Side-chain changes in a nanobody modelled against the repressor NrdR

The starting design was a nanobody (VHH) that laid its three CDR loops against a largely helical surface of NrdR, a bacterial transcriptional repressor. All complexes described here were modelled, and the binding outcomes were predicted from those models rather than measured.

Target sequence: MRCPHCQSEKNTKVIDTTHDSRGGIRRRRECKKCGKRFSTNERAILAPPIVIKEDGTREAFDREKLMRGLRLACVKRPVSAADLDRIAGEIEANLQQRGKAEVSSRVIGDLVIAGLKEIDHIAYIRFALVYLGLDDLQSIRSELDRLMES

Starting nanobody sequence: QVQLQESGGGLVQPGGSLRLSCAASGFTFEDFASGWFRQAPGKEREFVAASFSLFGFANYADSVKGRFTISTDNAKNTVYLQMNSLNSGDTAVYYCAANPLLLLFLSLAEYYDYWGQGTQVTVSS

Co-folded model of the target and the binder:
């Protein structure tokens, strides 16, 4: 373990270990070289699912790519970074609960549009223009009517 | 400096297939919306297909649904248009277009800032 204070490698000791209710391990550590203390969290890392795109291509799920898309939908909207982070975390939790090695991009898109609907209706419509293919005034009006009914 | 270069056009028989390619330099397609448009002689330019690579979505004109497929190869920074079951109505100059990452109407040509020079597709009858 590298000390974050002095950058010494492999020169730390564990002085306390606590288990949390989420299955992680929190450890308090002390650097043997500089004497300063810091904490680390340990948890199991699951391999990300493979996303199958509509053209049949495949890529690993990437949280930062998801966050870029969420930020794009919310440009100039009063949406906090914490709200976007929460939506991304809920999507990741959903994908983990599904337990499948592969997931369609449509599953991710459905989760994104649902999350945006809960936090900002303008961001929701922006995403819907692309995701639902709304390219005429009638289809846009129909989607606005549905949004205002809920 | 953004540049788009189409290739893969040519002469094909009705019912045949053709794959168009559009190579980009100066940007990555992962960060852009990309699309294909076409223009037959004496007609206005019309939408064919668009891809939003960030989420892997694609939209198609009704006249090409089920026959054409847009796809992106990020490693080669290239977007493709696979055209199957071609007919004489598909004869046109095909243009590749790209727009910065904006969630806008991908079927409208005025929302694309960058265009290729075009490649001719001719379906002989």
């Amino acid at each position: 373990m590298r000390c974050p204070h002095c950058q010494s490698e492999k020169n730390t000791k564990v002085i306390d270990t606590t288990h949390d209710s989420r299955g992680g391990i929190r450890r308090r550590r002390e650097c043997k070289k500089c004497g300063k203390r810091f904490s680390t969290n340990e948890r199991a890392i699951l391999a990300p699912p493979i996303v199958i795109k509509e053209d049949g291509t495949r890529e690993a799920f990437d949280r930062e790519k998801l966050m870029r898309g969420l930020r794009l939908a919310c440009v100039k909207r009063p949406v906090s970074a914490a709200d976007l982070d929460r939506i991304a975390g809920e999507i990741e939790a959903n994908l983990q609960q599904r337990g499948k090695a592969e997931v369609s991009s449509r599953v991710i898109g459905d989760l994104v549009i649902a999350g945006l609907k809960e936090i900002d209706h303008i961001a929701y419509i922006r995403f819907a223009l692309v995701y639902l293919g709304l390219d005429d005034l009638q289809s846009i009006r129909s989607e606005l009517d549905r949004l205002m009914e809920s | 400096q953004v540049q788009l270069q189409e290739s893969g056009g040519g002469l094909v028989q009705p019912g045949g297939s053709l794959r168009l390619s559009c190579a980009a330099s100066g940007f990555t397609f992962e960060d852009f919306a990309s699309g294909w448009f076409r223009q037959a002689p004496g007609k206005e330019r019309e939408f064919v297909a668009a891809s939003f690579s960030l989420f892997g979505f694609a939209n198609y004109a009704d006249s090409v649904k089920g026959r054409f497929t847009i796809s992106t190869d990020n490693a080669k920074n290239t977007v493709y248009l696979q055209m199957n079951s071609l007919n004489s109505g598909d004869t046109a100059v095909y243009y590749c277009a790209a727009n910065p990452l904006l969630l806008l109407f991908l079927s409208l040509a005025e929302y694309y800032d960058y265009w290729g020079q075009g490649t001719q597709v001719t379906v002989s009858s």

Numbering is sequential along each chain and follows no antibody scheme. In CDR1, Glu30 and Asp31 formed salt bridges with target Lys65 and Arg68. In CDR2, Phe52, Leu54, Phe55 and Phe57 covered the target helices bearing Gly69, Leu72, Phe127 and Val130, while the Ala58 backbone hydrogen-bonded to target Glu54. In CDR3, Leu103, Phe105 and Leu106 extended the nonpolar contact toward target Ile140.

The mutant E30D+F52N was predicted to bind far more weakly than the starting design, and it could not be placed confidently on the target. Binder Glu30 had paired with target Lys65, and binder Phe52 had rested on target Leu72 and Val130. A shorter acid may reach the lysine poorly, and an amide is a poor cover for nonpolar side chains.

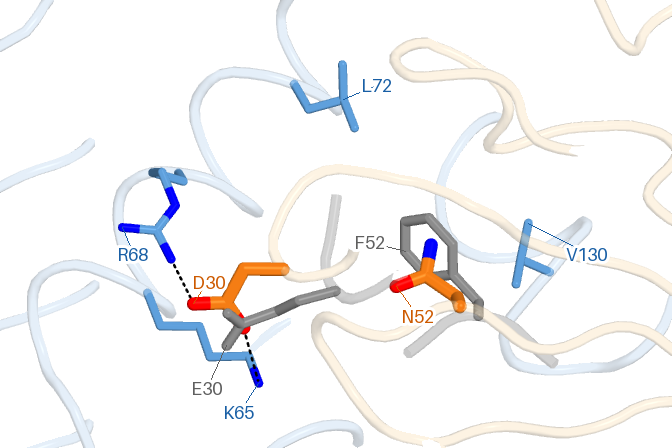
E30D+F52N near target Lys65, Arg68, Leu72 and Val130, with old side chains in gray, new ones in orange and target residues in blue. The close-ups each come from a single predicted structure, whose polar contacts are dashed; the text counts only contacts that most of the models share.

F57R+L102F gave a large predicted loss and no reliable pose. Binder Phe57 had lain against target Gly109, Phe127 and Tyr131, whereas binder Leu102 had only grazed target Leu72. Putting a charge into that aromatic site was a plausible cause, although the two changes were not separated.

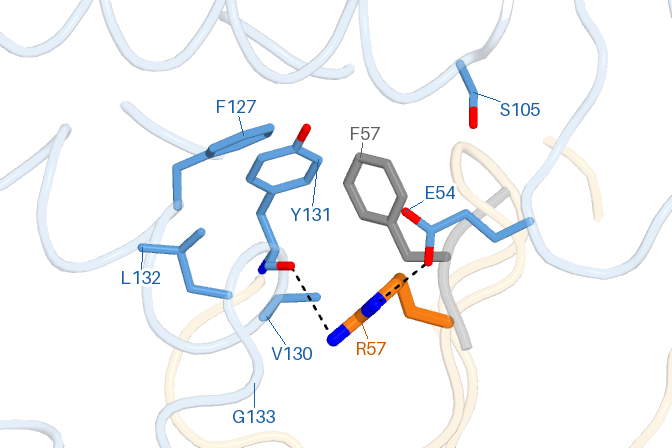
F57R among target Phe127, Val130 and Tyr131.

D31W+L103W was expected to hurt greatly, and its placement was uncertain. It removed the acid paired with target Arg68 and enlarged a leucine that had nestled among target Leu72, Ala73, Arg126 and Val130, where an indole ring may not fit.

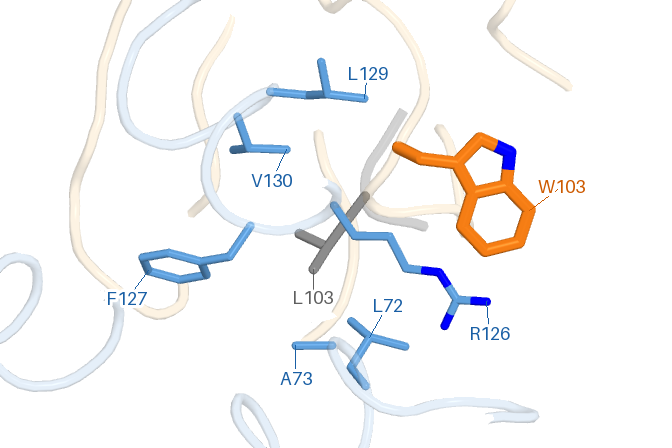
L103W among target Leu72, Ala73, Arg126 and Val130.

L54Y+N59Q was far inferior by the score, with no dependable model of the complex. Binder Leu54 had sat against target Lys65, Arg68 and Gly69, while binder Asn59 had brushed target Val130 and Gly133. Tyrosine may have been too bulky for such a close approach to the helix.

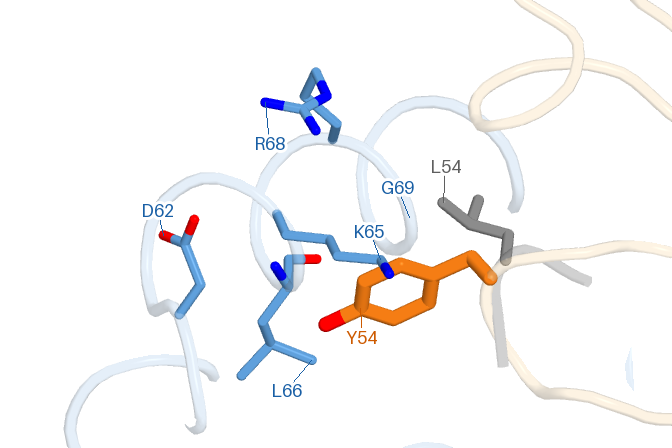
L54Y beside target Lys65, Arg68 and Gly69.

F55Y+L104W was predicted to diminish binding, and it too left the pose in doubt. Binder Phe55 had contacted target Gly69 and Phe127, a nonpolar setting where an added hydroxyl might lack a partner. The tryptophan replaced a leucine that had scarcely reached target Val130.

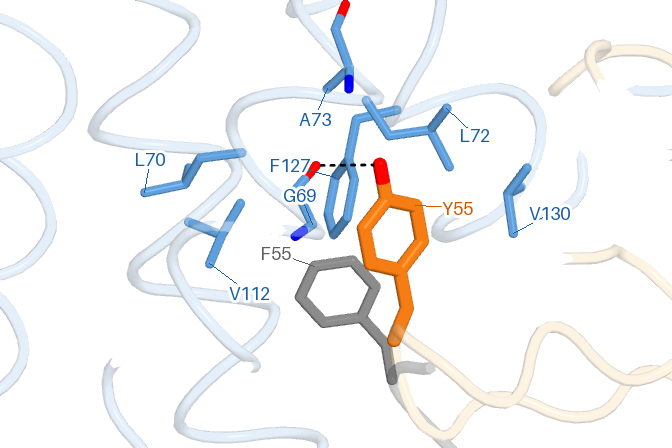
F55Y among target Gly69, Leu72, Val112 and Phe127.

A58T+L104Q was predicted to bind far more tightly, and it replaced the starting design as the best design so far. Binder Thr58 kept the backbone hydrogen bond to target Glu54 and added another, as its hydroxyl allows. Binder Gln104 only skimmed target Leu129 and Val130, a marginal position that may suit a polar group. Binder Phe55 also gained contact with target Leu66 and Ile108. Either change, or both, could have produced the gain.

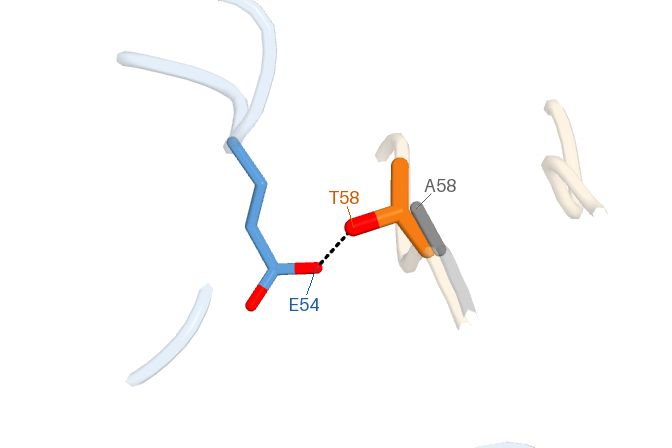
A58T beside target Glu54.

On this new background, L54D+G56Y brought a large predicted loss, and the nanobody had no clear placement. Binder Leu54 had leaned on target Lys65 and Arg68. Their positive charge might seem to invite aspartate, but the useful contact may have been with their hydrocarbon stems. Tyrosine also added bulk where binder Gly56 had passed close to target Lys53 and Glu54.

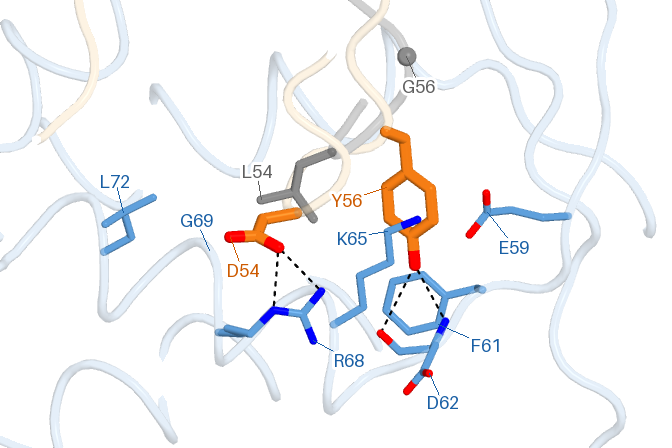
L54D+G56Y near target Glu59, Phe61, Lys65 and Arg68.

F52L+F55G+G56N+L102V was predicted to bind much more weakly and yielded no trustworthy pose. It removed the binder rings that had covered target Leu72 and Val130 (Phe52) and target Leu66 and Ile108 (Phe55). That lost surface probably mattered more than the faint contacts of binder Gly56 and Leu102.

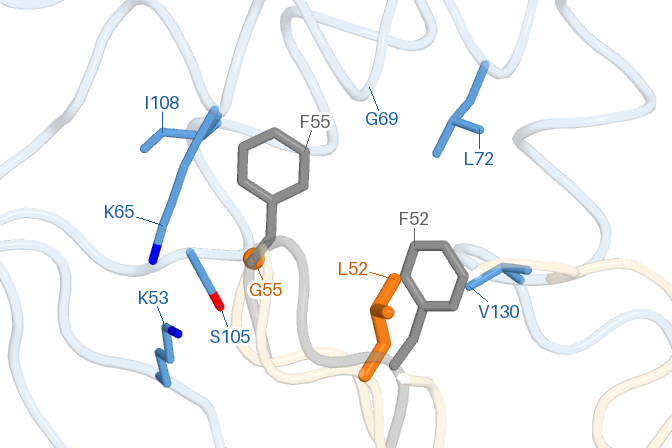
F55G and F52L, overlaid on the earlier design's pose, near target Leu72, Ser105, Ile108 and Val130.

S53P+F55N+F57M+L106V was expected to hurt severely, and its contacts could not be assigned. Binder Ser53 had made a backbone hydrogen bond to target Lys53, which proline could have disturbed. The mutant also gave up two aromatic rings of CDR2 and shortened a leucine lying on target Val130.

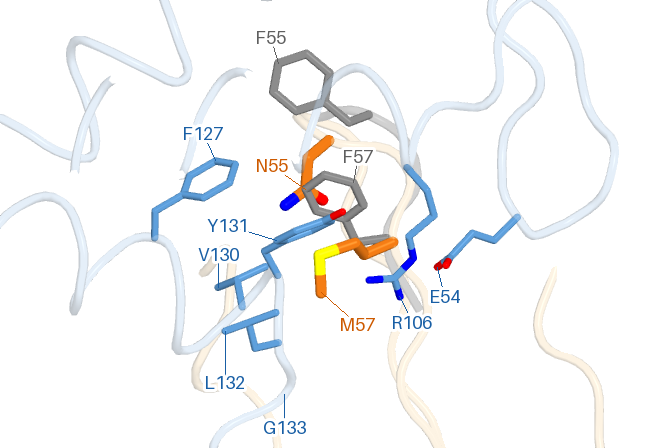
F55N and F57M, overlaid on the earlier design's pose, near target Phe127, Val130 and Tyr131.

F105V+L106V left predicted binding essentially unchanged and was not kept. Binder Val105 retained contact with target Leu129 and Asp135 but lost Leu134 and Ile140, and binder Val106 hardly reached target Val130. This end of CDR3 apparently tolerated smaller side chains.

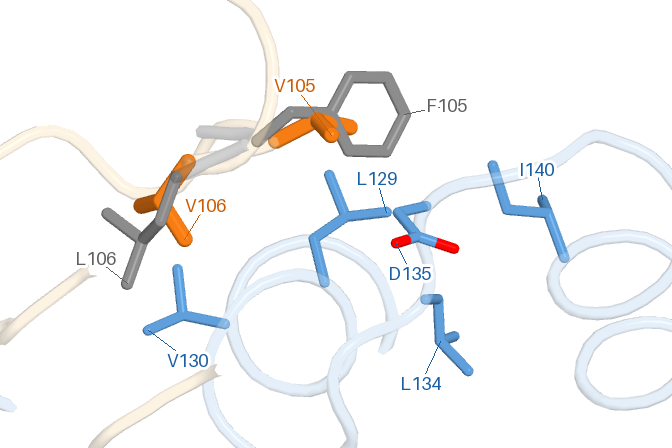
F105V+L106V near target Leu129, Val130, Leu134, Asp135 and Ile140.

L101F+F105I was predicted to diminish binding sharply. Binder Ile105 held only target Asp135, losing Leu129, Leu134 and Ile140, and binder Phe101 merely brushed target Leu72. Elsewhere, binder Phe55 left target Ile108 and binder Glu30 gained a salt bridge to target Arg68. Since valine had been tolerated at binder position 105, reduced size there did not readily explain so large a loss.

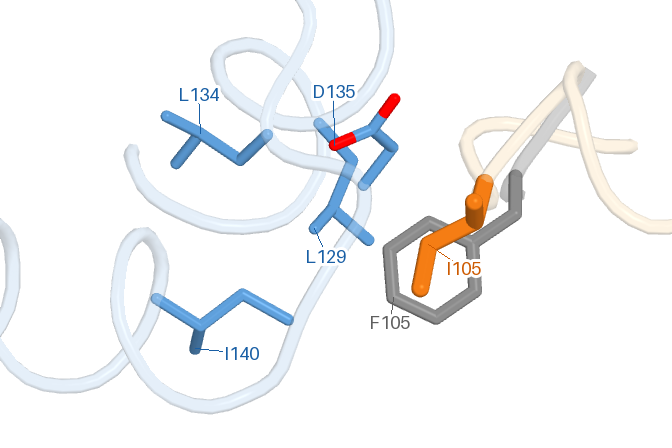
F105I near target Leu129, Leu134, Asp135 and Ile140.

F32A+S34M was inferior by the score. Neither binder position touched the target steadily before or after, although binder Glu30 and Phe55 shifted their contacts as in the preceding mutant. Direct contacts did not explain the result, which may have reflected altered support for the loops.

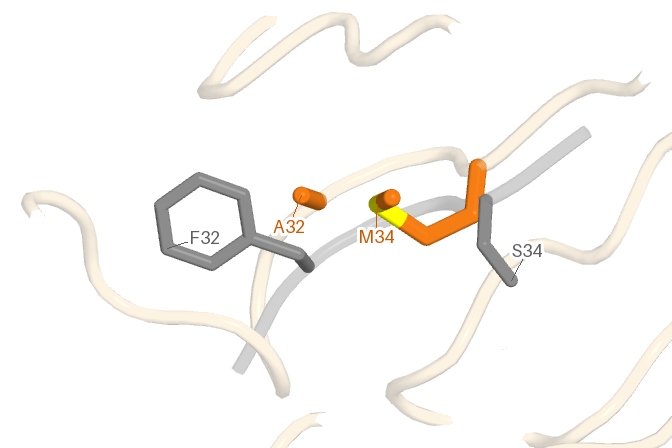
F32A+S34M in the binder, with no target residue near enough to be drawn.

S53N+F105M gave a predicted gain and became the best design so far. Binder Met105, flexible and nonpolar, kept target Leu129, Asp135 and Ile140 but not Leu134. Binder Asn53 lost the backbone hydrogen bond to target Lys53, binder Glu30 settled against target Lys65, and binder Phe55 left target Ile108. These contacts offered no clear reason for the improvement.

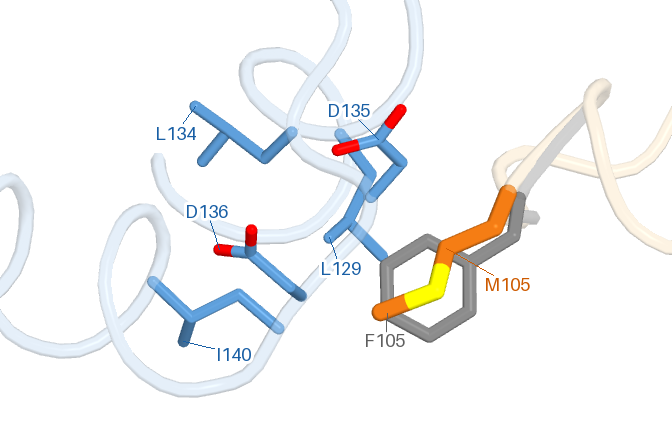
F105M near target Leu129, Leu134, Asp135, Asp136 and Ile140.

F52D+L101D was predicted to bind more weakly than that design. Binder Asp52 still lay on target Val130, while binder Asp101 gave up target Leu72 and just reached Arg126. Binder Leu102 took up the contact with target Leu72, binder Phe57 gained target Arg106, and binder Phe55 lost target Lys65. Holding a carboxylate against valine was a likely cost.

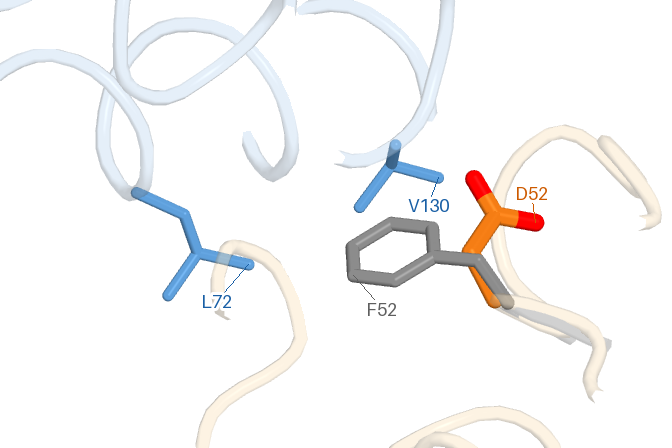
F52D beside target Leu72 and Val130.

F52L+F55I+L101F+L102I produced a large predicted loss, with no convincing pose. Binder Phe55 had fitted among target Lys65, Leu66, Gly69 and Phe127, and binder Phe52 and Leu101 had covered target Val130 and Leu72, respectively. Every replacement was nonpolar, suggesting that this surface required shape as well as hydrophobicity.

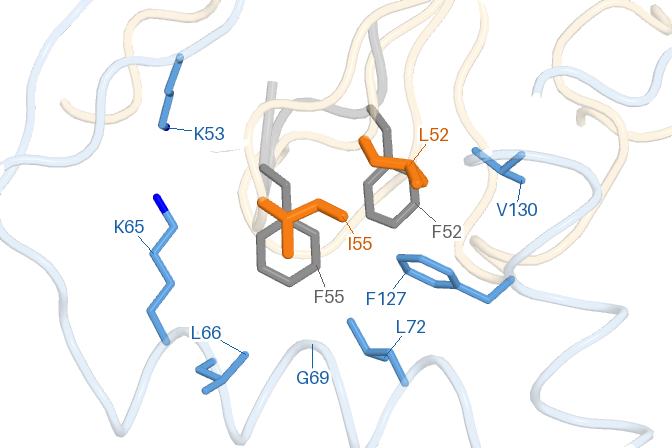
F55I and F52L near target Leu66, Gly69, Leu72, Phe127 and Val130.

L54Q+F57H+L102Y+L103K was far inferior by the score and could not be positioned reliably. Binder Leu54 had lain on target Lys65 and Arg68, and binder Phe57 and Leu103 had both met target Phe127 and Val130. Polar or charged replacements there would probably shed water with little compensation.

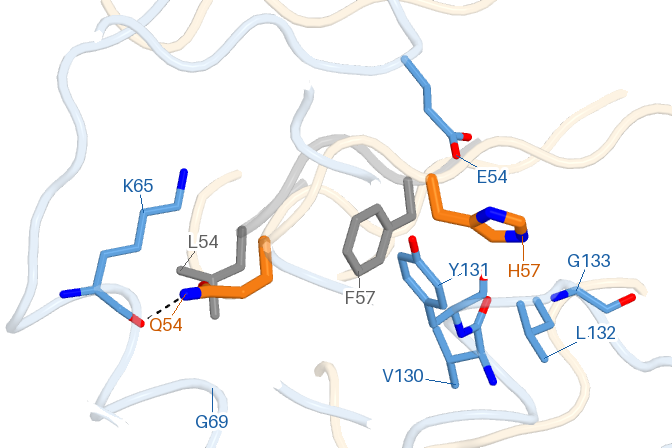
F57H and L54Q near target Lys65, Gly69, Val130 and Tyr131.

G56L+F57Y was expected to hurt greatly, again without a settled pose. Binder Gly56 had lightly touched target Lys53 and Glu54, and binder Phe57 had been surrounded by target Ser105, Phe127, Val130 and Tyr131. The loop may have needed glycine's backbone freedom, or the site may have lacked room for a hydroxyl.

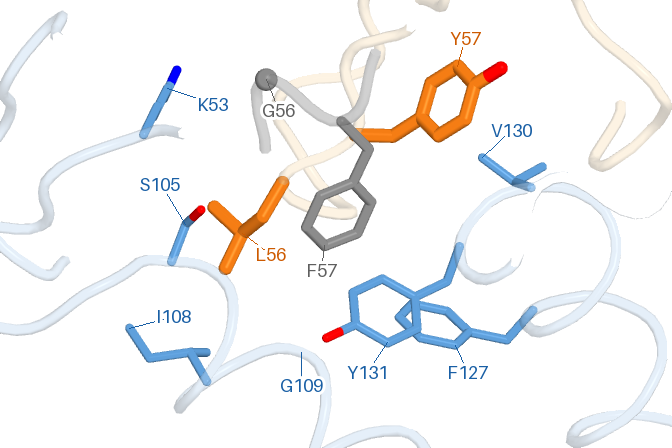
G56L+F57Y near target Lys53, Ser105, Phe127 and Tyr131.

F29I+L101D+L102P+A109P was predicted to boost binding and became the best design so far. Binder Pro102 took over target Leu72 from position 101, while binder Ile29, Asp101 and Pro109 made no steady contact. Binder Glu30 traded packing against target Lys65 for a salt bridge to target Arg68, and binder Asn59 hydrogen-bonded to the backbone of target Val130. Binder Phe57 and Leu103 lost target Val130 and Phe127, respectively. The prolines may have stiffened CDR3 in a suitable shape, but no change was tested alone.

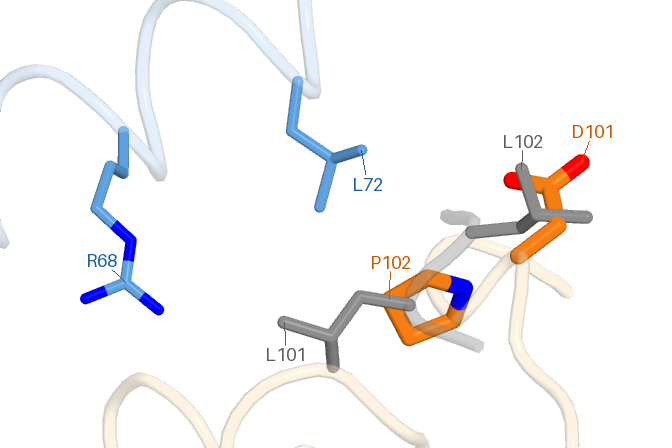
L102P and L101D near target Arg68 and Leu72.

The best design overall therefore carried F29I+S53N+A58T+L101D+L102P+L104Q+F105M+A109P. It was predicted to bind far more tightly than the starting design, through a confidently modelled interface.

Final nanobody sequence: QVQLQESGGGLVQPGGSLRLSCAASGFTIEDFASGWFRQAPGKEREFVAASFNLFGFTNYADSVKGRFTISTDNAKNTVYLQMNSLNSGDTAVYYCAANPDPLQMLSLPEYYDYWGQGTQVTVSS

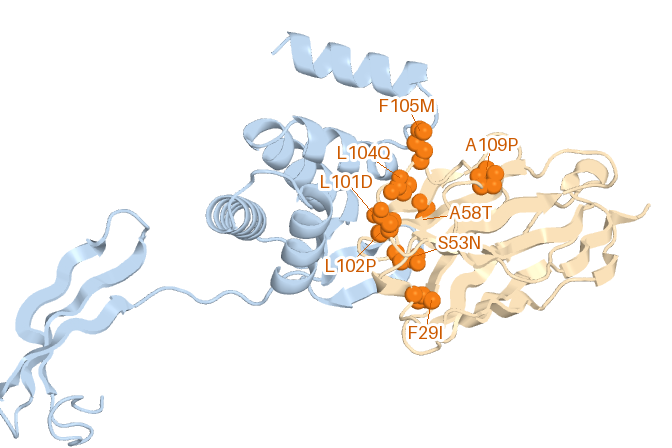
The whole final complex, with the target in pale blue, the binder in pale orange and side chains that differ from the start as orange spheres.

The predictions favored a closely fitted nonpolar core, with binder Phe52, Phe55, Phe57, Leu54 and Leu103 covering the target helices around Gly69, Leu72, Phe127 and Val130. Around it, the favored design offered acids at binder positions 30 and 31 to target Lys65 and Arg68, threonine at 58 to target Glu54, and asparagine at 59 to the backbone of target Val130. CDR3 allowed more variety, accepting aspartate at 101, proline at 102, glutamine at 104 and methionine at 105. Because changes always came in groups, advice on any single position remains an inference. With that caution, the predictions argued against making the core polar or charged, exchanging its rings for aliphatic chains, enlarging its leucines to aromatics, or replacing binder Gly56.